User: The target is a PD-(D/E)XK nuclease superfamily protein from Herpetosiphon: MSRNTTSGQILESLVEPVLTKNGYVFSAQPIVGQSISGGKHKLDVLITSIATPTMFIPLSLKWQEVSGSAQEKVPFEVIKLIHLVRNNPQLYPYALIVLGGEGWSSIKEFYLKNSLSTYIVDSHLVKIISLDAFITLANRKQI

The starting design is a 64-residue minibinder: MSEAELRRRVEAAVREYLRRKGDPRAFNDLIKAVEAIVEASGDDSLYPYAQLLAMRLVRRFERQ

Folding the sequences together gives this model.
Amino acid sequence: MSRNTTSGQILESLVEPVLTKNGYVFSAQPIVGQSISGGKHKLDVLITSIATPTMFIPLSLKWQEVSGSAQEKVPFEVIKLIHLVRNNPQLYPYALIVLGGEGWSSIKEFYLKNSLSTYIVDSHLVKIISLDAFITLANRKQI
Amino acid sequence: MSEAELRRRVEAAVREYLRRKGDPRAFNDLIKAVEAIVEASGDDSLYPYAQLLAMRLVRRFERQ
């Protein structure tokens, strides 16, 4: 199955260079376990944390240049990442979902304000941030 | 694959990674090697275990 080519282009052209420029070591598209549905759980990026030096930060990019289905898939991605992080606390202090592109409705603010925490147990283990916030965190060595 | 054999293969991958420190691709190659080892075992539940083992071995061997 083909993955989202637009997300893959942003990973290679922006996310990965930002990480490299700031001294982060990372792996692209690794398989890290079983998904909730029983298949393989593949991440977009796995980042060696500078803020927590012995640990790793799973990263998922949700990129949408026009309105589409990505905005409805964010809650399930949160659940998948909660499963990964909660079951492996020695490896992962938290996970990141990065939202980017111009195609989001008001639901983008709903996600960025941590509103899923009122609906999903342990959602605090997954931080949903904008692309600009991701770049700022990387530049400050705070991932 | 036995757990002992998985551990030996992960150890070998870690030693190769440490020989290549300074190479910007070495970490990704380590993660992919660990992935291949777990795939060969046929037990996807071992991914977190193998990754944790790899990282503990990196730290132990760097002190030698």

Where do they meet?

Model: The binder's second and third helices lie against the target's strands and loops, mainly around Val25 to Gln34, Lys40, Thr54, Phe56 and Asn88 to Tyr92. All structures and outcomes here are computed, not measured.

User: The first round is Arg59→Pro in the binder's third helix, where arginine rests against target Thr54. How does it fare?

Model: About equally, by prediction, so the starting design remains the running best. Proline makes no steady contact, suggesting that the arginine contributes little. Proline disrupts helices, but may be tolerated this near the chain's end.

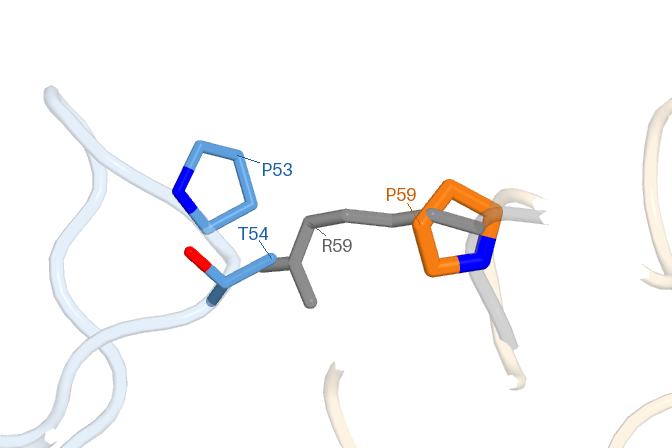
Arg59→Pro near target Pro53 and Thr54, with the old side chain gray, the new one orange and target residues blue. Each close-up shows one of several predicted models, with close polar atoms joined by dashes; the discussion ignores those that don't recur across predictions.

User: Next come Tyr47→Trp and Met55→Ile together. Tyr47 lies against target Ile31, Val32 and Gly33, and Met55 against target Phe56. More or less avid binding?

Model: Far less avid, the prediction says, and no reliable bound arrangement emerges. The larger ring or the branched isoleucine might fit badly, but their effects can't be separated.

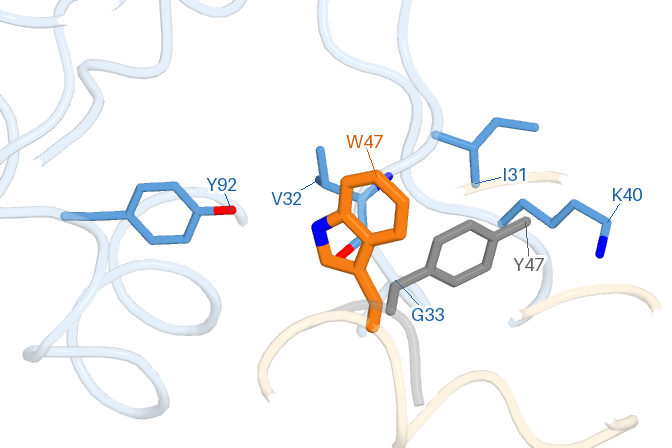
Tyr47→Trp with target Ile31, Val32, Gly33, Lys40 and Tyr92.

User: Evaluate Glu35→Tyr in the second helix, where glutamate touches target Ile31.

Model: It probably underperforms the running best. Tyrosine touches target Ile31 and Lys40, but binder Lys32 loses its hydrogen bonds to the backbone of target Ala28 and Gln29, and binder Asp44 leaves target Gln34. The ring may displace its neighbors.

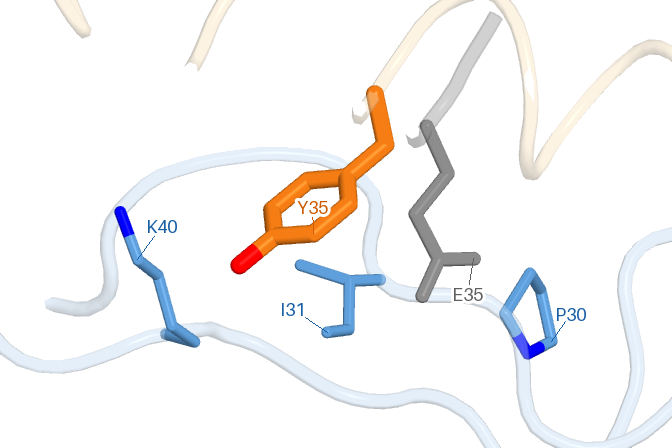
Glu35→Tyr with target Pro30, Ile31 and Lys40.

User: Leu52 contacts target Gln90 and Leu91, and Arg59 contacts target Thr54. Do Leu52→Ala and Arg59→Val together improve binding?

Model: Yes, predicted binding goes up, and both mutations enter the running best. Alanine touches only Leu91, while valine keeps Thr54. Binder Phe27 now reaches target Thr48, and binder Ile31 reaches target Phe56. Smaller side chains may let the helices settle closer, though this round can't credit either alone.

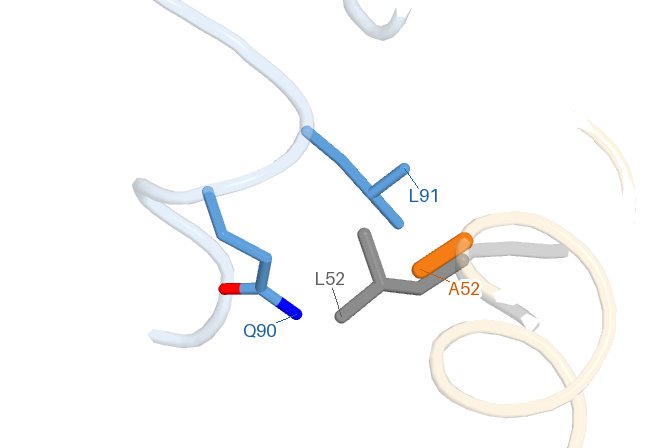
Leu52→Ala with target Gln90 and Leu91.

User: Gln51 hydrogen-bonds to target Tyr92. How does Gln51→Leu fare against the running best?

Model: It fares better in the prediction and is carried forward. Leucine trades that bond for contact with target Val32 and Leu91, while binder Lys32 loses its bond to target Gln29. Covering this nonpolar patch seems worth more than the polar contacts.

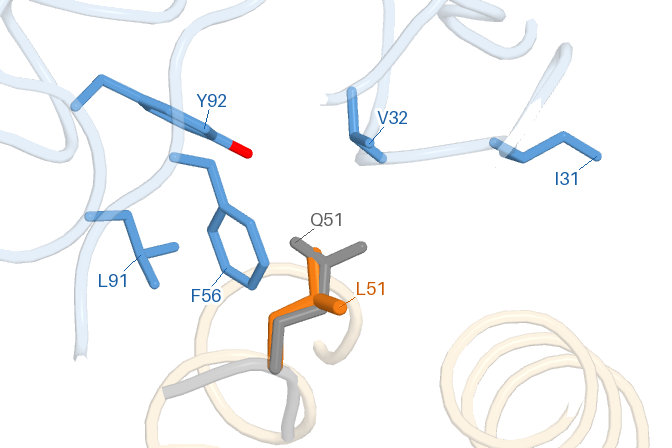
Gln51→Leu with target Ile31, Val32, Phe56, Leu91 and Tyr92.

User: Lys32 hydrogen-bonds to the backbone of target Ala28. Is Lys32→Arg more or less avid?

Model: About equally avid, as modelled, so lysine stays. Arginine makes the same bond, though binder Ile31 slips off target Phe56. Either long, positively charged donor appears to serve.

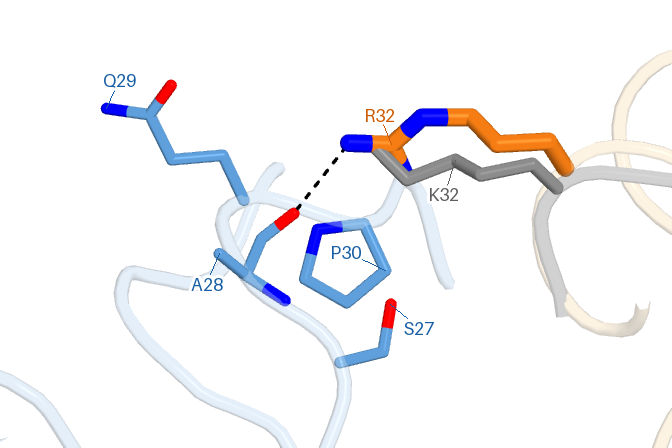
Lys32→Arg with target Ser27, Ala28, Gln29 and Pro30.

User: In the running best, Glu35 touches target Ile31 and hydrogen-bonds to its backbone. Evaluate Glu35→Asp.

Model: It probably underperforms by a wide margin. Aspartate keeps both interactions, but binder Asp44 loses its salt bridge to target Lys40, and binder Ile31 leaves target Phe56. Holding the bond with a shorter side chain may pull the binder out of position. With the tyrosine result, this suggests that glutamate's size matters.

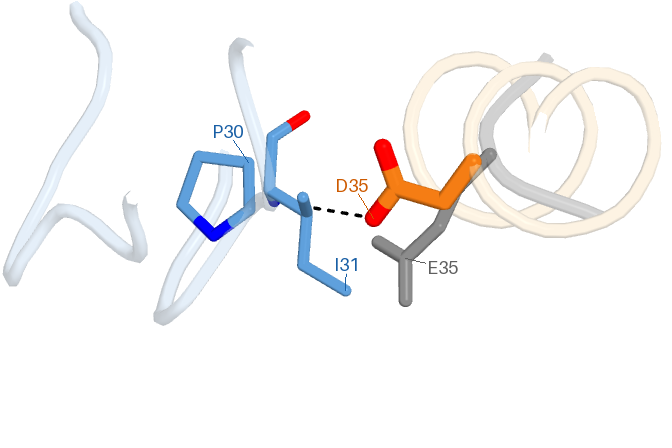
Glu35→Asp with target Pro30 and Ile31.

User: Glu35 has that same hold on target Ile31, and nearby Glu39 forms a salt bridge with target Lys40. Do Glu35→Lys and Glu39→Ile together help?

Model: No, predicted binding is far worse. The binder sits differently, and neither new residue keeps a steady contact. Removing both acids and adding a positive charge near target Lys40 is a plausible cause, but neither mutation is isolated.

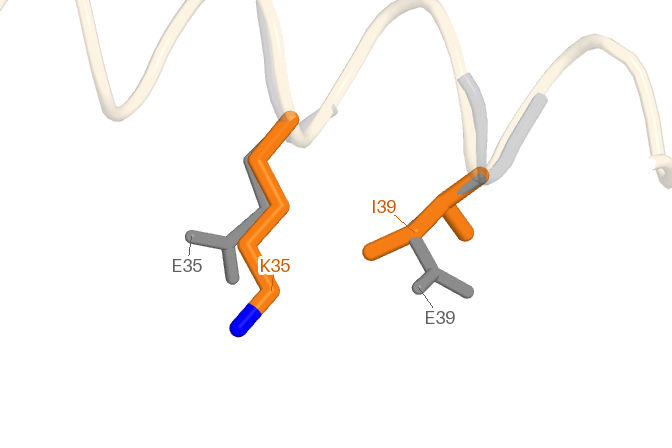
Glu35→Lys and Glu39→Ile, with the old binder laid onto the new pose and no target residue close enough to draw.

User: Ala52 touches target Leu91. How does Ala52→Leu fare?

Model: Far worse, by prediction. Leucine contacts target Gln90 as well as Leu91, and binder Arg56 gains a hydrogen bond to Gln90, so added contacts need not help. Bulk here may prop the helix away from the target. This also suggests that alanine contributed to the earlier paired gain.

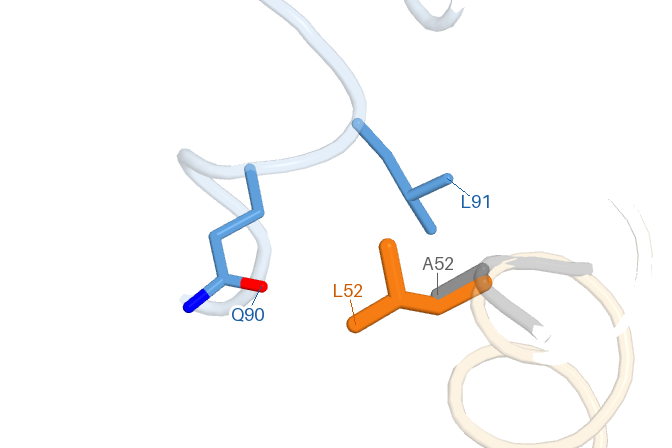
Ala52→Leu with target Gln90 and Leu91.

User: Binder Ile31 sits against target Ser27 and Phe56, and binder Met55 against target Thr54 and Phe56. Are Ile31→Leu and Met55→Glu together more or less avid?

Model: The variant is predicted to be much less avid, and the model can't place it with confidence. A charge beside Phe56 could be costly, as could the altered branching at binder position 31. Either or both may be responsible.

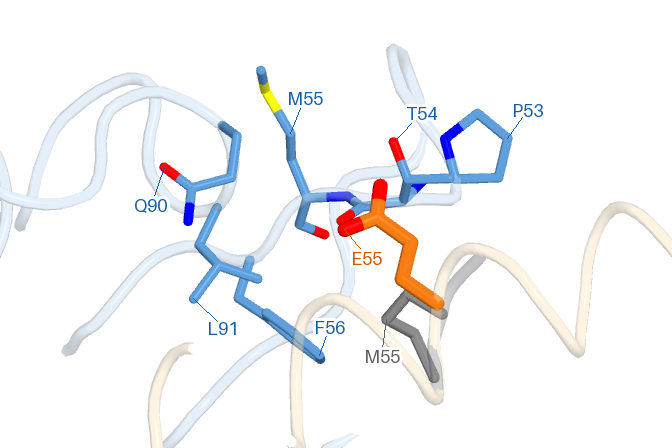
Met55→Glu laid onto the earlier design's pose, with target Pro53, Thr54, Met55, Phe56, Gln90 and Leu91.

User: Evaluate Leu51→Tyr, where leucine covers target Val32 and Leu91.

Model: It probably matches the running best, which keeps leucine. Tyrosine covers the same residues and hydrogen-bonds to the backbone of target Ile31, and binder Lys32 regains its bond to target Gln29. Nonpolar coverage, which both side chains supply, seems to be what counts.

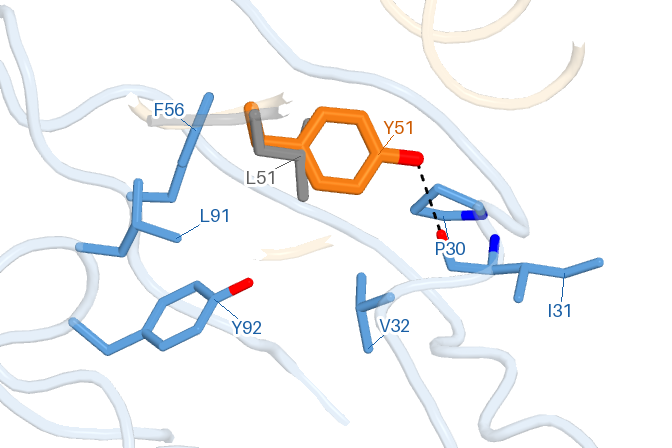
Leu51→Tyr with target Pro30, Ile31, Val32, Phe56, Leu91 and Tyr92.

User: Tyr47 lies along target Ile31, Val32 and Gly33. Does Tyr47→Ile improve binding?

Model: No, it is predicted to bind worse. Isoleucine touches the same stretch, and binder Lys32 regains its bond to target Gln29. However, binder Phe27, Leu51 and Ala52 lose target Thr48, Val32 and Leu91 respectively. Tyrosine's flat ring may set the helix at an angle that suits those other contacts.

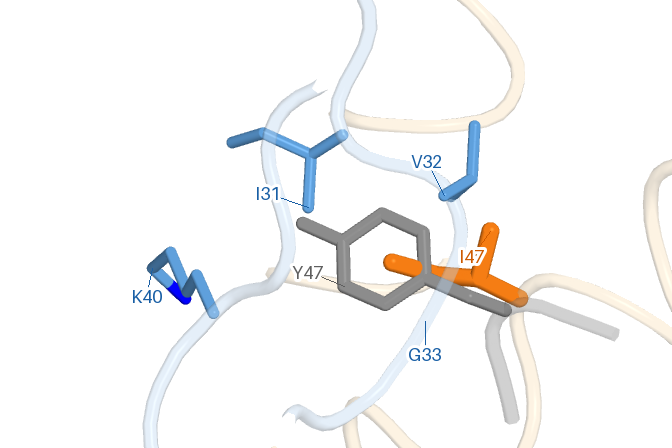
Tyr47→Ile with target Ile31, Val32, Gly33 and Lys40.

User: Phe27 spreads over target Val25, Phe26, Ser27, Thr48 and Phe56, while Glu39 pairs with target Lys40. How do Phe27→Leu and Glu39→Asp fare together?

Model: Far worse in the prediction. Aspartate keeps the salt bridge, but leucine retains only Val25 and Thr48. Binder Asn28 loses its bond to target Ala28, binder Val59 leaves target Thr54, and binder Leu51 shifts from target Val32 to Phe56. Losing the broad ring is a likely cause, though the shorter acid may contribute.

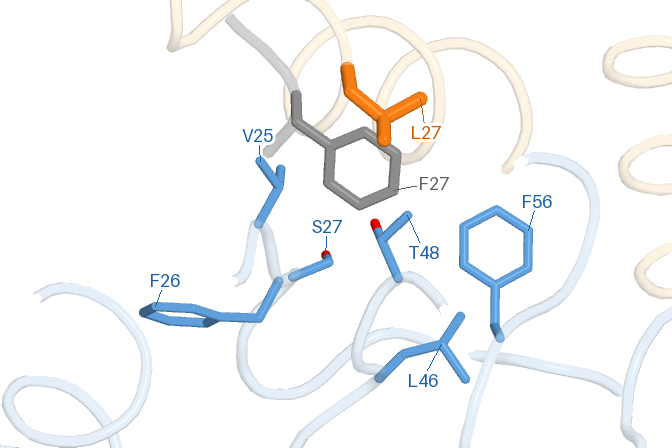
Phe27→Leu with target Val25, Phe26, Ser27, Leu46, Thr48 and Phe56.

User: Pro48, early in the third helix, touches target Asn88. Is Pro48→Ile more or less avid?

Model: Far less avid, as computed, with no dependable pose to inspect. Proline's compact ring may fit where isoleucine can't, or may shape the start of the helix.

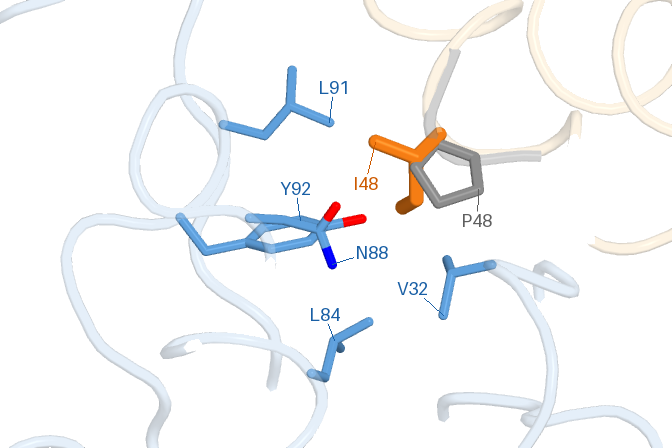
Pro48→Ile with target Val32, Leu84, Asn88, Leu91 and Tyr92.

User: Evaluate Met55→Gln, where the binder's methionine rests on target Thr54 and Phe56.

Model: It probably outperforms the running best, and replaces it. Glutamine keeps both contacts and hydrogen-bonds to the backbone of target Pro53. Binder Lys32 regains target Gln29, and binder Asp44 and Tyr47 settle against target Lys40. Meanwhile binder Ile31, Tyr47 and Leu51 lose target Phe56, Val32 and Leu91 respectively. A neutral amide probably suits this spot because it can donate a bond to the loop while still filling the space.

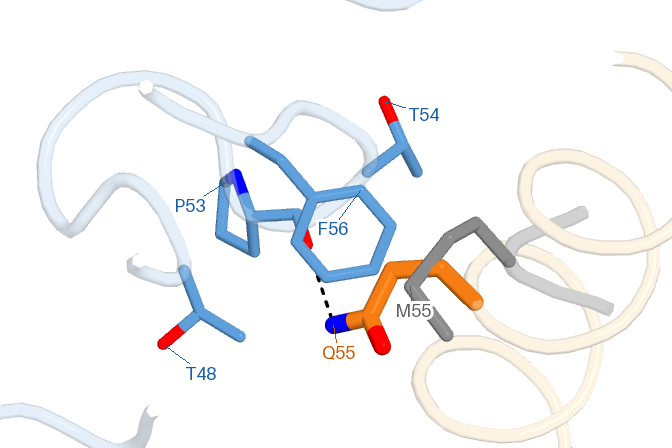
Met55→Gln with target Thr48, Pro53, Thr54 and Phe56.

User: Tyr47 now touches target Ile31 and Lys40. Does Tyr47→Arg improve binding?

Model: No, predicted binding is far worse, and no trustworthy pose appears. Arginine gives up the ring that seemed to matter against isoleucine, and its positive charge may repel target Lys40.

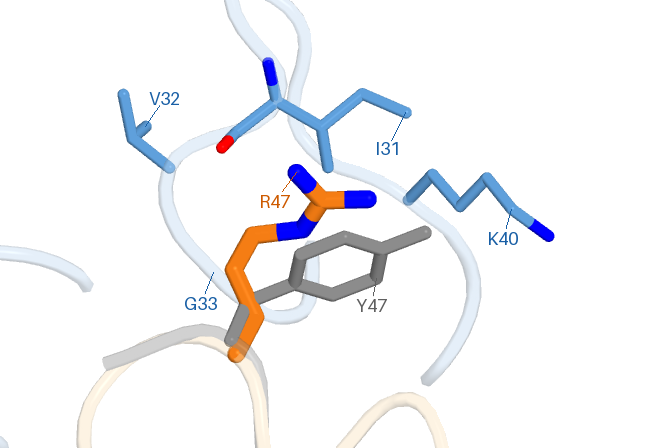
Tyr47→Arg laid onto the earlier design's pose, with target Ile31, Val32, Gly33 and Lys40.

User: Which design is best overall?

Model: The one carrying Gln51→Leu, Leu52→Ala, Met55→Gln and Arg59→Val, all in the third helix. It is predicted to bind far better than the start, with a confidently modelled interface.

Its sequence is: MSEAELRRRVEAAVREYLRRKGDPRAFNDLIKAVEAIVEASGDDSLYPYALALAQRLVVRFERQ

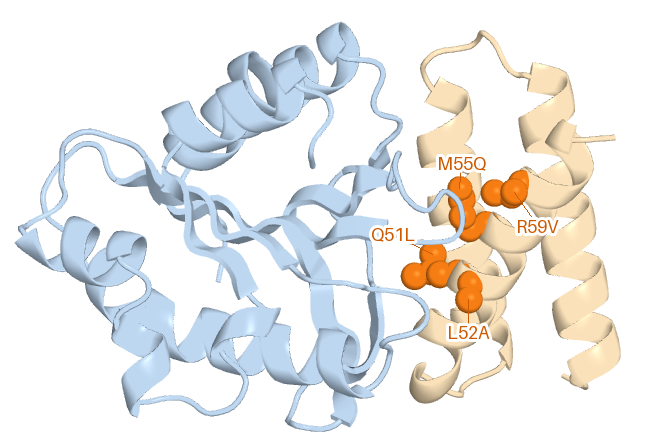
The whole final complex, with the target pale blue, the binder pale orange and the side chains that differ from the start as orange spheres.

User: What does this target want from a binder?

Model: On the binder's second helix, the predictions favor Phe27 over the target's Val25 to Ser27 and Phe56, with Ile31 beside it, though both were changed only in pairs. Asn28, never varied, and a lysine or arginine at 32 supply hydrogen bonds around target Ala28. Glutamate is preferred at 35, against target Ile31, while binder Glu39 and Asp44 pair with target Lys40.

On the third helix, they favor tyrosine at 47, proline at 48, leucine or tyrosine at 51 against target Val32, a small alanine at 52 against target Leu91, and glutamine at 55 to reach the backbone of target Pro53. Position 59 appears permissive.

They argue against bulk at 52, a shorter or aromatic residue at 35, isoleucine at 47 or 48 and, more tentatively, positive charge near target Lys40.